Researcher: The nanobody covers a surface of helices, a strand and adjoining loops on subunit F of a Tissierellales ATP synthase.

Target sequence: MISFAISRNRDVLRGLRLSGIDGVFCKDKNDLKTNFLETKEKKNIGLIILTEPDFNEIEEEVTKVKIKNSLPLIVTIPGINGLEDKNFILKYIKDSIGLKI

Starting nanobody: EVQLVESGGGLVQAGGSLRLFCAASGFIVKLFNLSWLRQAPGKRREWVALIFEIGITNYADSVKDRFTISRDNAKNTVSLQMNSLKPEDTAIYFCARGPGFGPGSDGDDAKYWGQGTQVTVSS

Co-folded model of the target and the binder:
């Protein structure tokens, strides 16, 4: 079971990829929504990572998944300015996967 | 309509304690990350504490071991227990929906937050 990032922010995706977390770049809101709706259906993905700005943009779609209380888990992280504590963010992501198992 | 309403502020002597509350409506607190931030007079707003939806917490170094963030899912509230208060803790305290990590987080990522509650710590 893997974690997957979906974001309009290339720097966030690049930072997560350096930590072994794959993702997809989205050019705009419509792309973000489409990628989220497709990714939530993939059975091998246990955790979807969104930045807070990206989550806010597609909050309705994301909330529908969160309410189900089932996989995938949705984790929100700060945008570009909030990645200063990368070790804590990675620990949070790792612990989120462990709790769902 | 999403709303956050802070309460519990007041005047307290140094070394004392206060408990702040944030009442949420229009969303379920257990499904979101929640933060406390504060703004002292003439200073930038700064992040104080965060509780992730899975229950993990994080704190600014200046308040670590003195403040405790928690939530009550049945009452749909988030609270901040503040112990060993110092004059430096004097500020307006805000509750916000979303993560707020470290010094770079001044609430720019938060879509919703409250009006704030004043905490004043006297010498």
């Amino acid at each position: 079971m893997i974690s997957f990032a979906i974001s309009r922010n290339r720097d966030v995706l690049r930072g997560l990829r350096l930590s072994g977390i794959d993702g997809v770049f989205c050019k705009d809101k419509n792309d973000l929504k489409t990628n989220f709706l497709e990714t939530k259906e993939k059975k091998n993905i246990g955790l979807i990572i969104l930045t807070e700005p990206d989550f806010n943009e597609i909050e309705e779609e994301v909330t529908k998944v969160k309410i189900k209380n089932s996989l995938p888990l949705i984790v929100t992280i700060p945008g570009i300015n909030g990645l200063e504590d990368k070790n804590f963010i990675l620990k949070y992501i790792k612990d989120s996967i462990g709790l769902k198992i | 309509e999403v709303q956050l309403v802070e309460s519990g502020g007041g005047l307290v002597q140094a070394g004392g304690s206060l408990r702040l509350f944030c009442a949420a409506s229009g969303f379920i607190v257990k499904l979101f990350n929640l933060s406390w931030l504060r703004q002292a007079p003439g200073k930038r707003r700064e992040w104080v504490a965060l509780i992730f939806e899975i229950g993990i917490t994080n704190y600014a170094d200046s308040v670590k071991d003195r403040f405790t963030i928690s939530r009550d899912n049945a009452k749909n509230t988030v609270s901040l227990q503040m112990n060993s208060l110092k004059p430096e803790d004097t500020a307006i305290y805000f509750c916000a929906r979303g993560p707020g990590f470290g010094p770079g987080s001044d609430g720019d990522d938060a879509k919703y937050w409250g009006q704030g509650t004043q905490v004043t710590v006297s010498s």

Modeller: The structures and changes in binding are all predictions, not measurements. Numbering runs sequentially along each chain rather than following an antibody scheme.

Researcher: The first trial is T57H/R97S. In the binder, CDR2's T57 has no stable contact, while CDR3's R97 forms a salt bridge with target E59. How does predicted affinity compare with the start?

Modeller: It falls far short, and the binder cannot be placed reliably. Losing the salt bridge may contribute, but this pair cannot separate the mutations' effects.

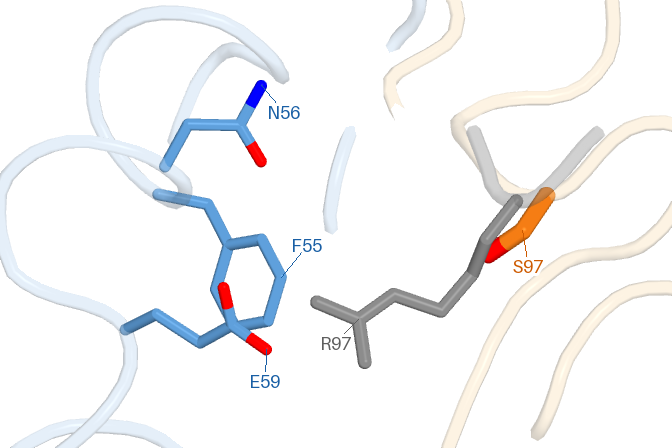
R97S beside target F55, N56 and E59, with the old side chain gray, the new one orange and target residues blue. Only one of the repeated predictions is pictured each time, with dashes for its possible hydrogen bonds; the text follows the consensus of the predictions, so the two can differ.

Researcher: Does R97Q alone, replacing that same partner of target E59, improve predicted affinity?

Modeller: No, it drops sharply, again without a dependable pose. Neither serine nor glutamine is charged, which suggests that this acidic spot needs a positive partner.

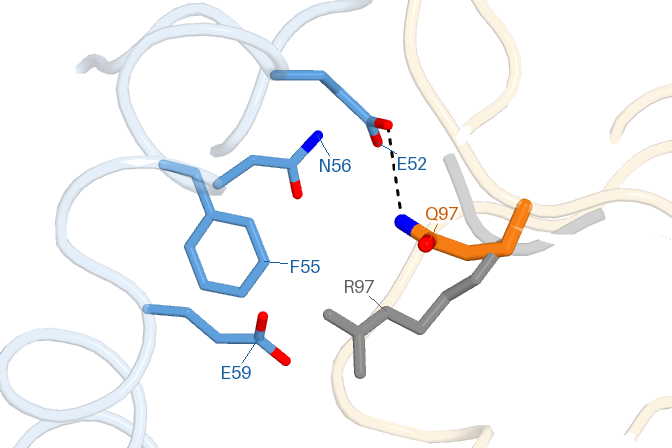
R97Q with target E52, F55, N56 and E59.

Researcher: CDR2's I56 rests against target D95. Does I56L cost any predicted binding?

Modeller: No, it holds. Leucine keeps that contact, probably because its size and hydrophobicity are similar. Only improvements carry forward, so the start remains the current lead.

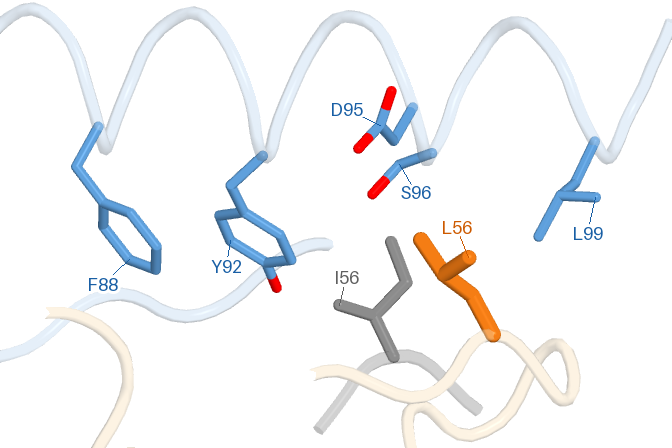
I56L with target F88, Y92, D95, S96 and L99.

Researcher: CDR3's D109 touches target P53 and hydrogen-bonds to the backbone of target G79. How does D109Y compare?

Modeller: It closely matches the current lead in predicted affinity. Tyrosine finds no lasting contact, but the pose shifts, bringing binder I54 against target K100 and binder I56 against target L99. Those gains may offset the loss.

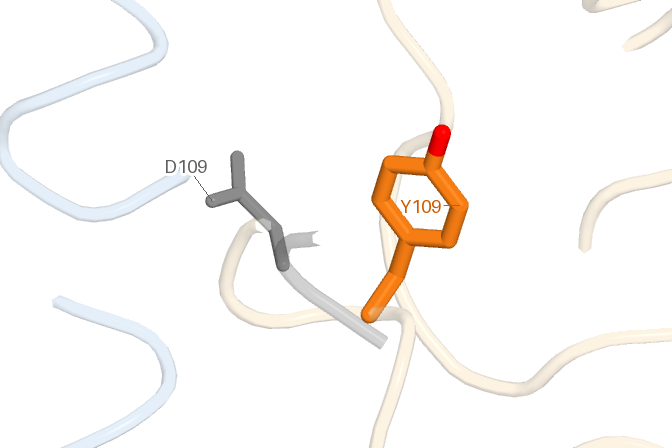
D109Y, with the old binder laid onto the new pose and no target residue near enough to draw.

Researcher: CDR2's E53 forms a salt bridge with target K66. Does E53N improve modelled affinity?

Modeller: No, it is about steady. The binder shifts, and asparagine hydrogen-bonds to the backbone of target I74 in the strand, perhaps compensating for the missing charge pair.

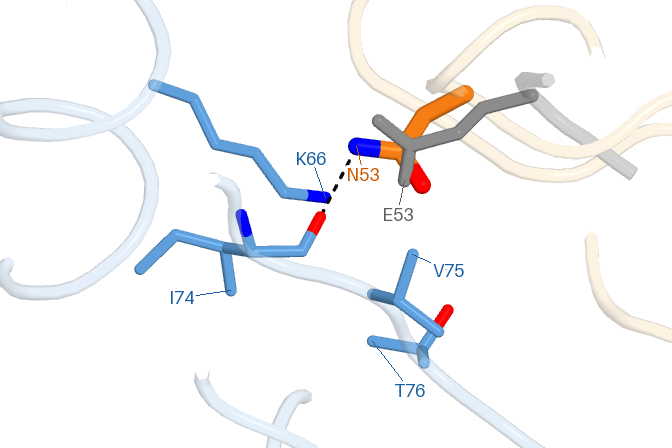
E53N with target K66, I74, V75 and T76.

Researcher: CDR3's G98 only grazes target E52. Does G98K cost anything?

Modeller: Yes, predicted binding weakens, and the pose becomes uncertain. Although lysine could complement the nearby acid, the loop may need glycine's small size or backbone freedom.

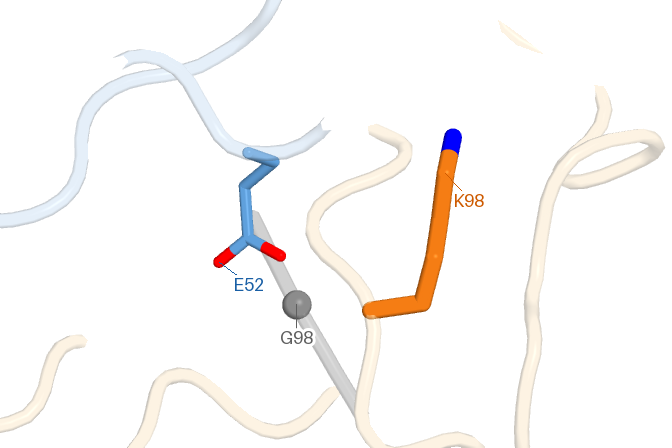
G98K beside target E52.

Researcher: CDR3's Y112 makes marginal contact with target E59. How does Y112W compare with the current lead?

Modeller: Predicted affinity is much the same. The pose shifts and tryptophan has no consistent contact, so the larger ring seems to add little here.

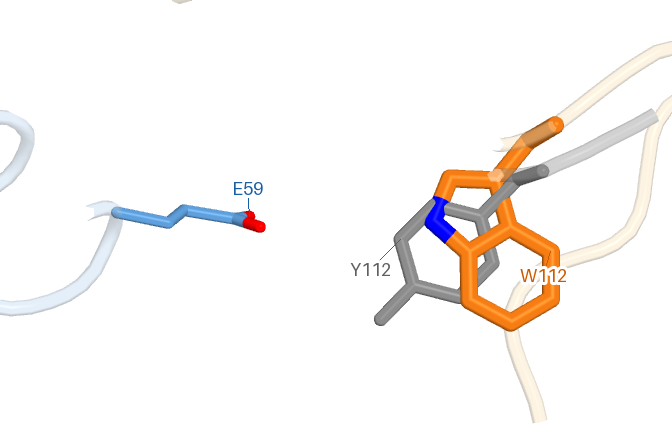
Y112W beside target E59.

Researcher: CDR2's I54 lies against target Y92, S96 and L99. Does I54F improve predicted affinity?

Modeller: Yes, it improves, and this becomes the current lead. Phenylalanine contacts target L73 and S96. Binder N33 gains a hydrogen bond to target E52 and binder I56 meets target Y92, while binder P99 leaves target I77. The larger ring may fill this mostly hydrophobic patch better, though the neighbouring adjustments could also help.

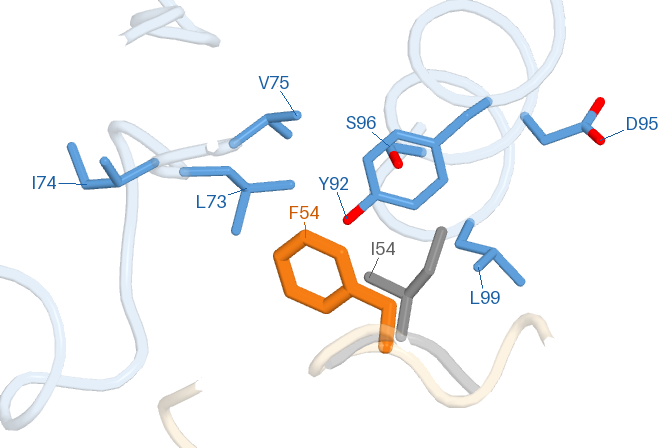
I54F with target L73, I74, V75, Y92, D95, S96 and L99.

Researcher: CDR1's N33 now hydrogen-bonds to target E52 and T76, including the latter's backbone. Does N33Y cost anything?

Modeller: Yes, predicted binding declines. Tyrosine lies against target E52, T76, I77 and P78 without those hydrogen bonds, although binder E53 gains one to target Y92. Bulk apparently cannot replace a small amide's precise polar fit.

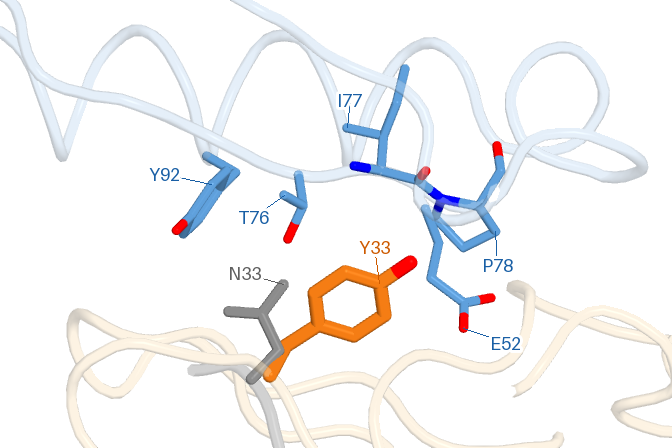
N33Y with target E52, T76, I77, P78 and Y92.

Researcher: CDR1's L31 touches target K66 and makes a backbone hydrogen bond to it. CDR3's K111 touches target N56 and forms a salt bridge with target E59. How does L31Q/K111H compare?

Modeller: Its predicted affinity falls far below the current lead's, with no trustworthy placement. Glutamine is more polar than leucine, and histidine is shorter than lysine and mostly neutral. Either mutation, or both, could be responsible.

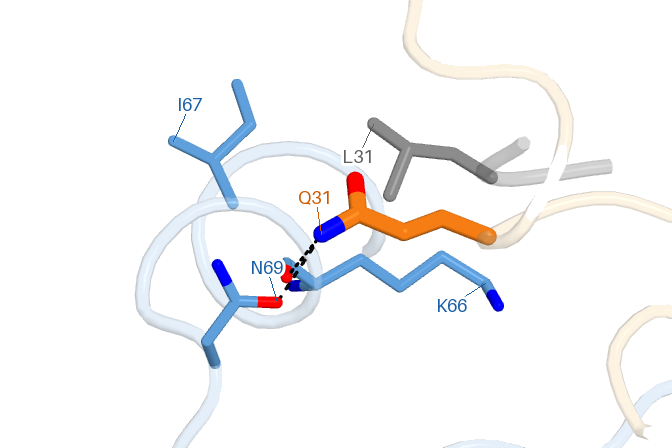
L31Q with target K66, I67 and N69.

Researcher: With I54F in place, binder G98 still just brushes target E52. Does G98K improve predicted affinity in this setting?

Modeller: No, it drops again, and the pose is unresolved. That supports the idea that lysine fits this part of the loop poorly.

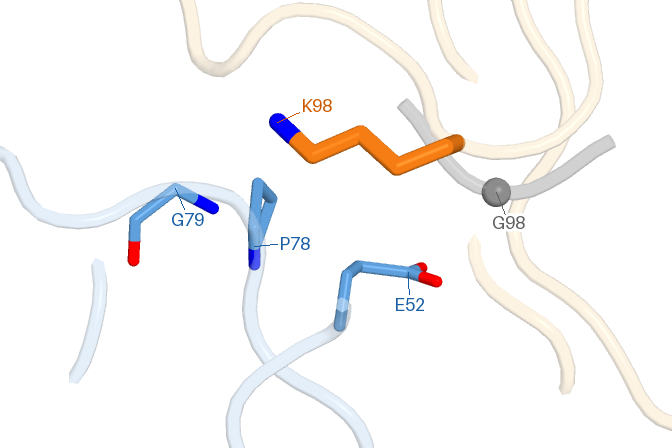
G98K with target E52, P78 and G79.

Researcher: CDR2's N58 sits against target F88. Does N58H cost anything?

Modeller: No, it gains predicted binding and joins I54F in the current lead. Histidine touches the same residue, but its flat ring may meet that aromatic side chain better than an amide does.

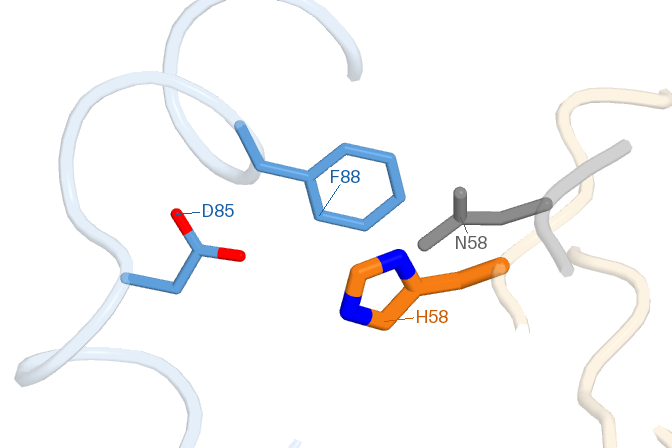
N58H with target D85 and F88.

Researcher: CDR2's F52 nestles against target F88 and Y92. How does F52V compare?

Modeller: It falls far short in predicted affinity. Valine keeps target Y92 but loses target F88, while binder L50 comes against target Y92. A short, branched side chain probably cannot span these helical aromatics.

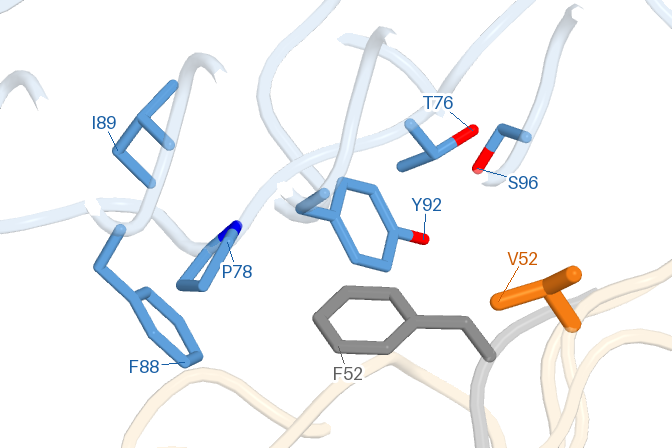
F52V with target T76, P78, F88, I89, Y92 and S96.

Researcher: In the current lead, CDR2's L50 has no persistent target contact. Does L50I improve predicted affinity?

Modeller: No, it drops. Isoleucine has no persistent contact either, so the contacts do not explain this result.

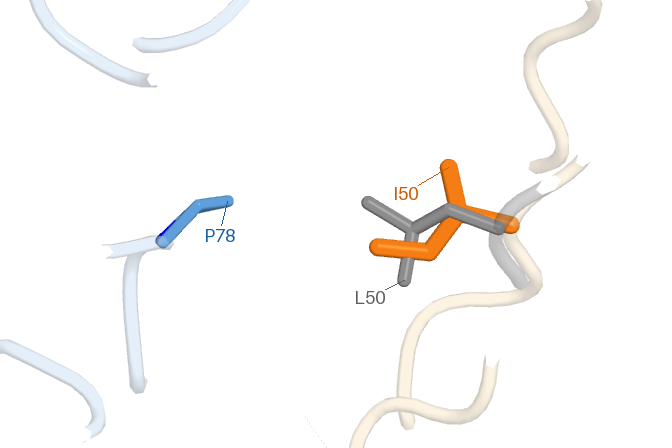
L50I near target P78.

Researcher: Binder H58 rests on target F88. Does H58Q cost anything?

Modeller: Yes, modelled binding weakens. Glutamine instead hydrogen-bonds to target D95 in a shifted pose. Binder L50 and P99 reach target Y92, and binder P103 reaches target F88, but binder N33 loses its hydrogen bonds to target T76. The new contacts seem a poor trade for the ring contact and the hold on the strand.

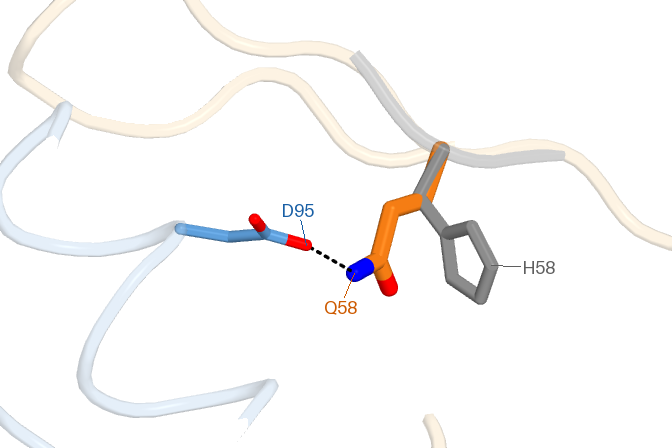
H58Q beside target D95, with the old binder laid onto the new pose.

Researcher: How does H58A, at that same contact with target F88, compare with the current lead?

Modeller: Predicted affinity is much lower. Alanine makes no stable contact, presumably being too short. Histidine ranks above asparagine, glutamine and alanine here, consistent with a preference for a ring.

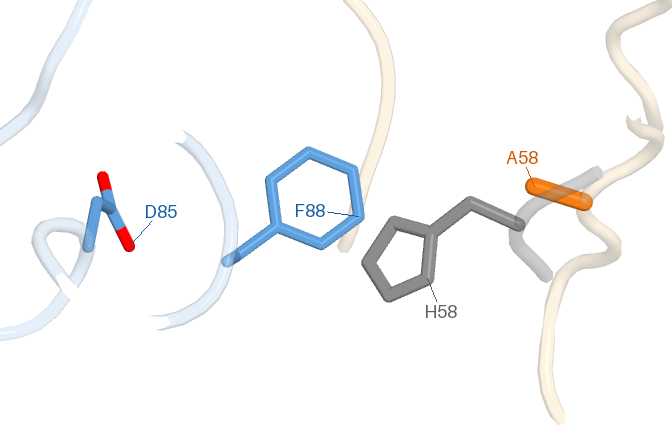
H58A with target D85 and F88.

Researcher: Binder I56 now touches target F88, Y92 and D95, while CDR3's P99 touches target E52 and P78. Does I56A/P99A improve predicted affinity?

Modeller: Yes, it improves, and both mutations carry forward. Binder A56 keeps only target Y92, binder A99 has no regular contact, and binder F54 leaves target S96. These losses do not explain the gain. Reduced crowding or a freer backbone might, but neither mutation can be credited alone.

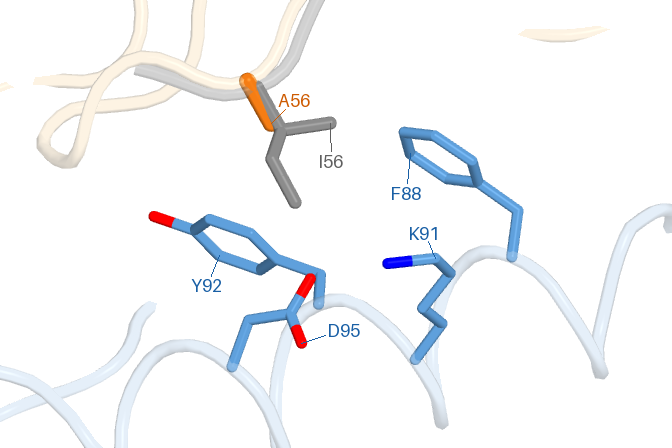
I56A with target F88, K91, Y92 and D95.

Researcher: CDR1's F32 lies against target F55 and E59. Does F32H cost anything?

Modeller: No, predicted binding strengthens, making this the current lead. Histidine keeps the contact with target F55. Binder R97 gains a hydrogen bond to target N56, while binder K111 loses its salt bridge to target E59. A smaller, polar ring may better suit this partly aromatic, partly acidic helix.

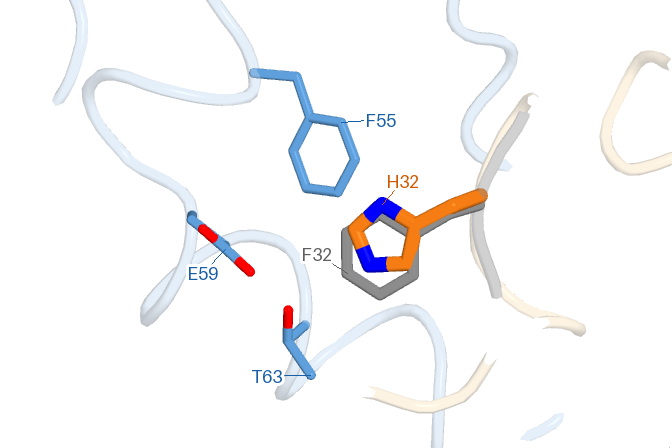
F32H with target F55, E59 and T63.

Researcher: CDR1's K30 makes no sustained target contact. How does K30R compare?

Modeller: It closely matches the current lead in predicted affinity and is not kept. Arginine preserves the charge and only skims target I67 and N69, probably too lightly to matter.

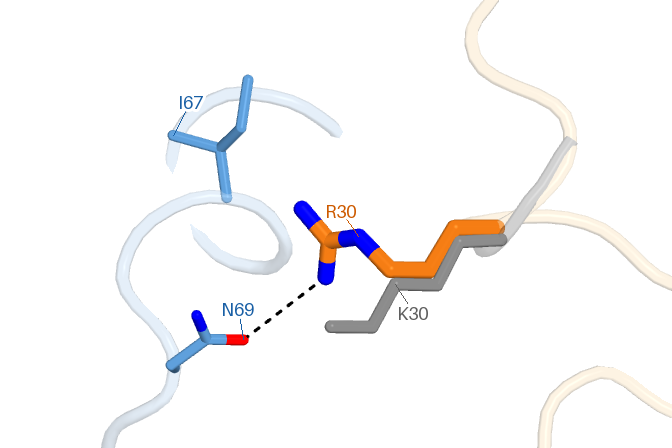
K30R with target I67 and N69.

Researcher: Which design is best overall?

Modeller: The one carrying F32H/I54F/I56A/N58H/P99A. Its predicted binding is far better than the start's, and its interface is modelled with confidence.

Final nanobody: EVQLVESGGGLVQAGGSLRLFCAASGFIVKLHNLSWLRQAPGKRREWVALIFEFGATHYADSVKDRFTISRDNAKNTVSLQMNSLKPEDTAIYFCARGAGFGPGSDGDDAKYWGQGTQVTVSS

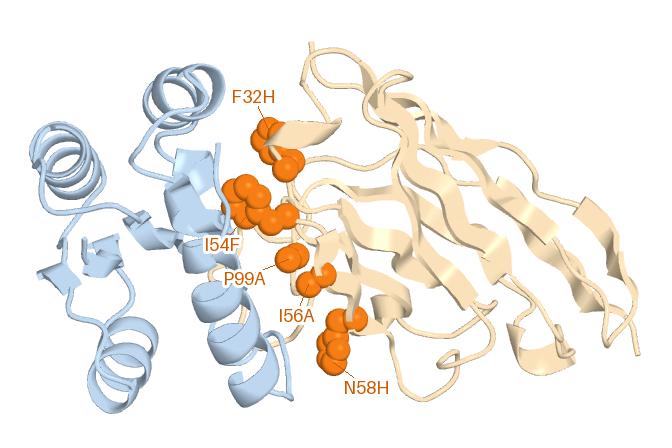
The whole final complex, with the target pale blue, the binder pale orange and side chains that differ from the start as orange spheres.

Researcher: What does this target want from a binder?

Modeller: The predictions favor rings in CDR2 against the target's hydrophobic patch. In the final complex, binder F52 contacts target P78, F88, I89 and Y92. Binder F54 contacts target V75, Y92 and L99, with a backbone hydrogen bond to that tyrosine, and binder H58 rests on target F88.

Elsewhere they favor well-placed polar side chains. Binder N33 hydrogen-bonds to target E52 and the backbone of target T76. Positively charged binder R97 pairs with target E59 and hydrogen-bonds to target N56, while binder H32 sets a polar ring against target F55. Binder L31 and E53 meet target K66, although the salt bridge there appears replaceable. Alanines at binder 56 and 99 are favored as a pair, and in the final model the former touches target Y92 while the latter makes a backbone hydrogen bond to target E52.

On the binder, the predictions argue against removing the charge at 97, giving up the rings at 52 or 58, or introducing N33Y, G98K, L50I or the L31Q/K111H pair. Larger side chains at 30, 109 and 112 bring no clear predicted gain, so added bulk seems useful only where the target offers a matching surface.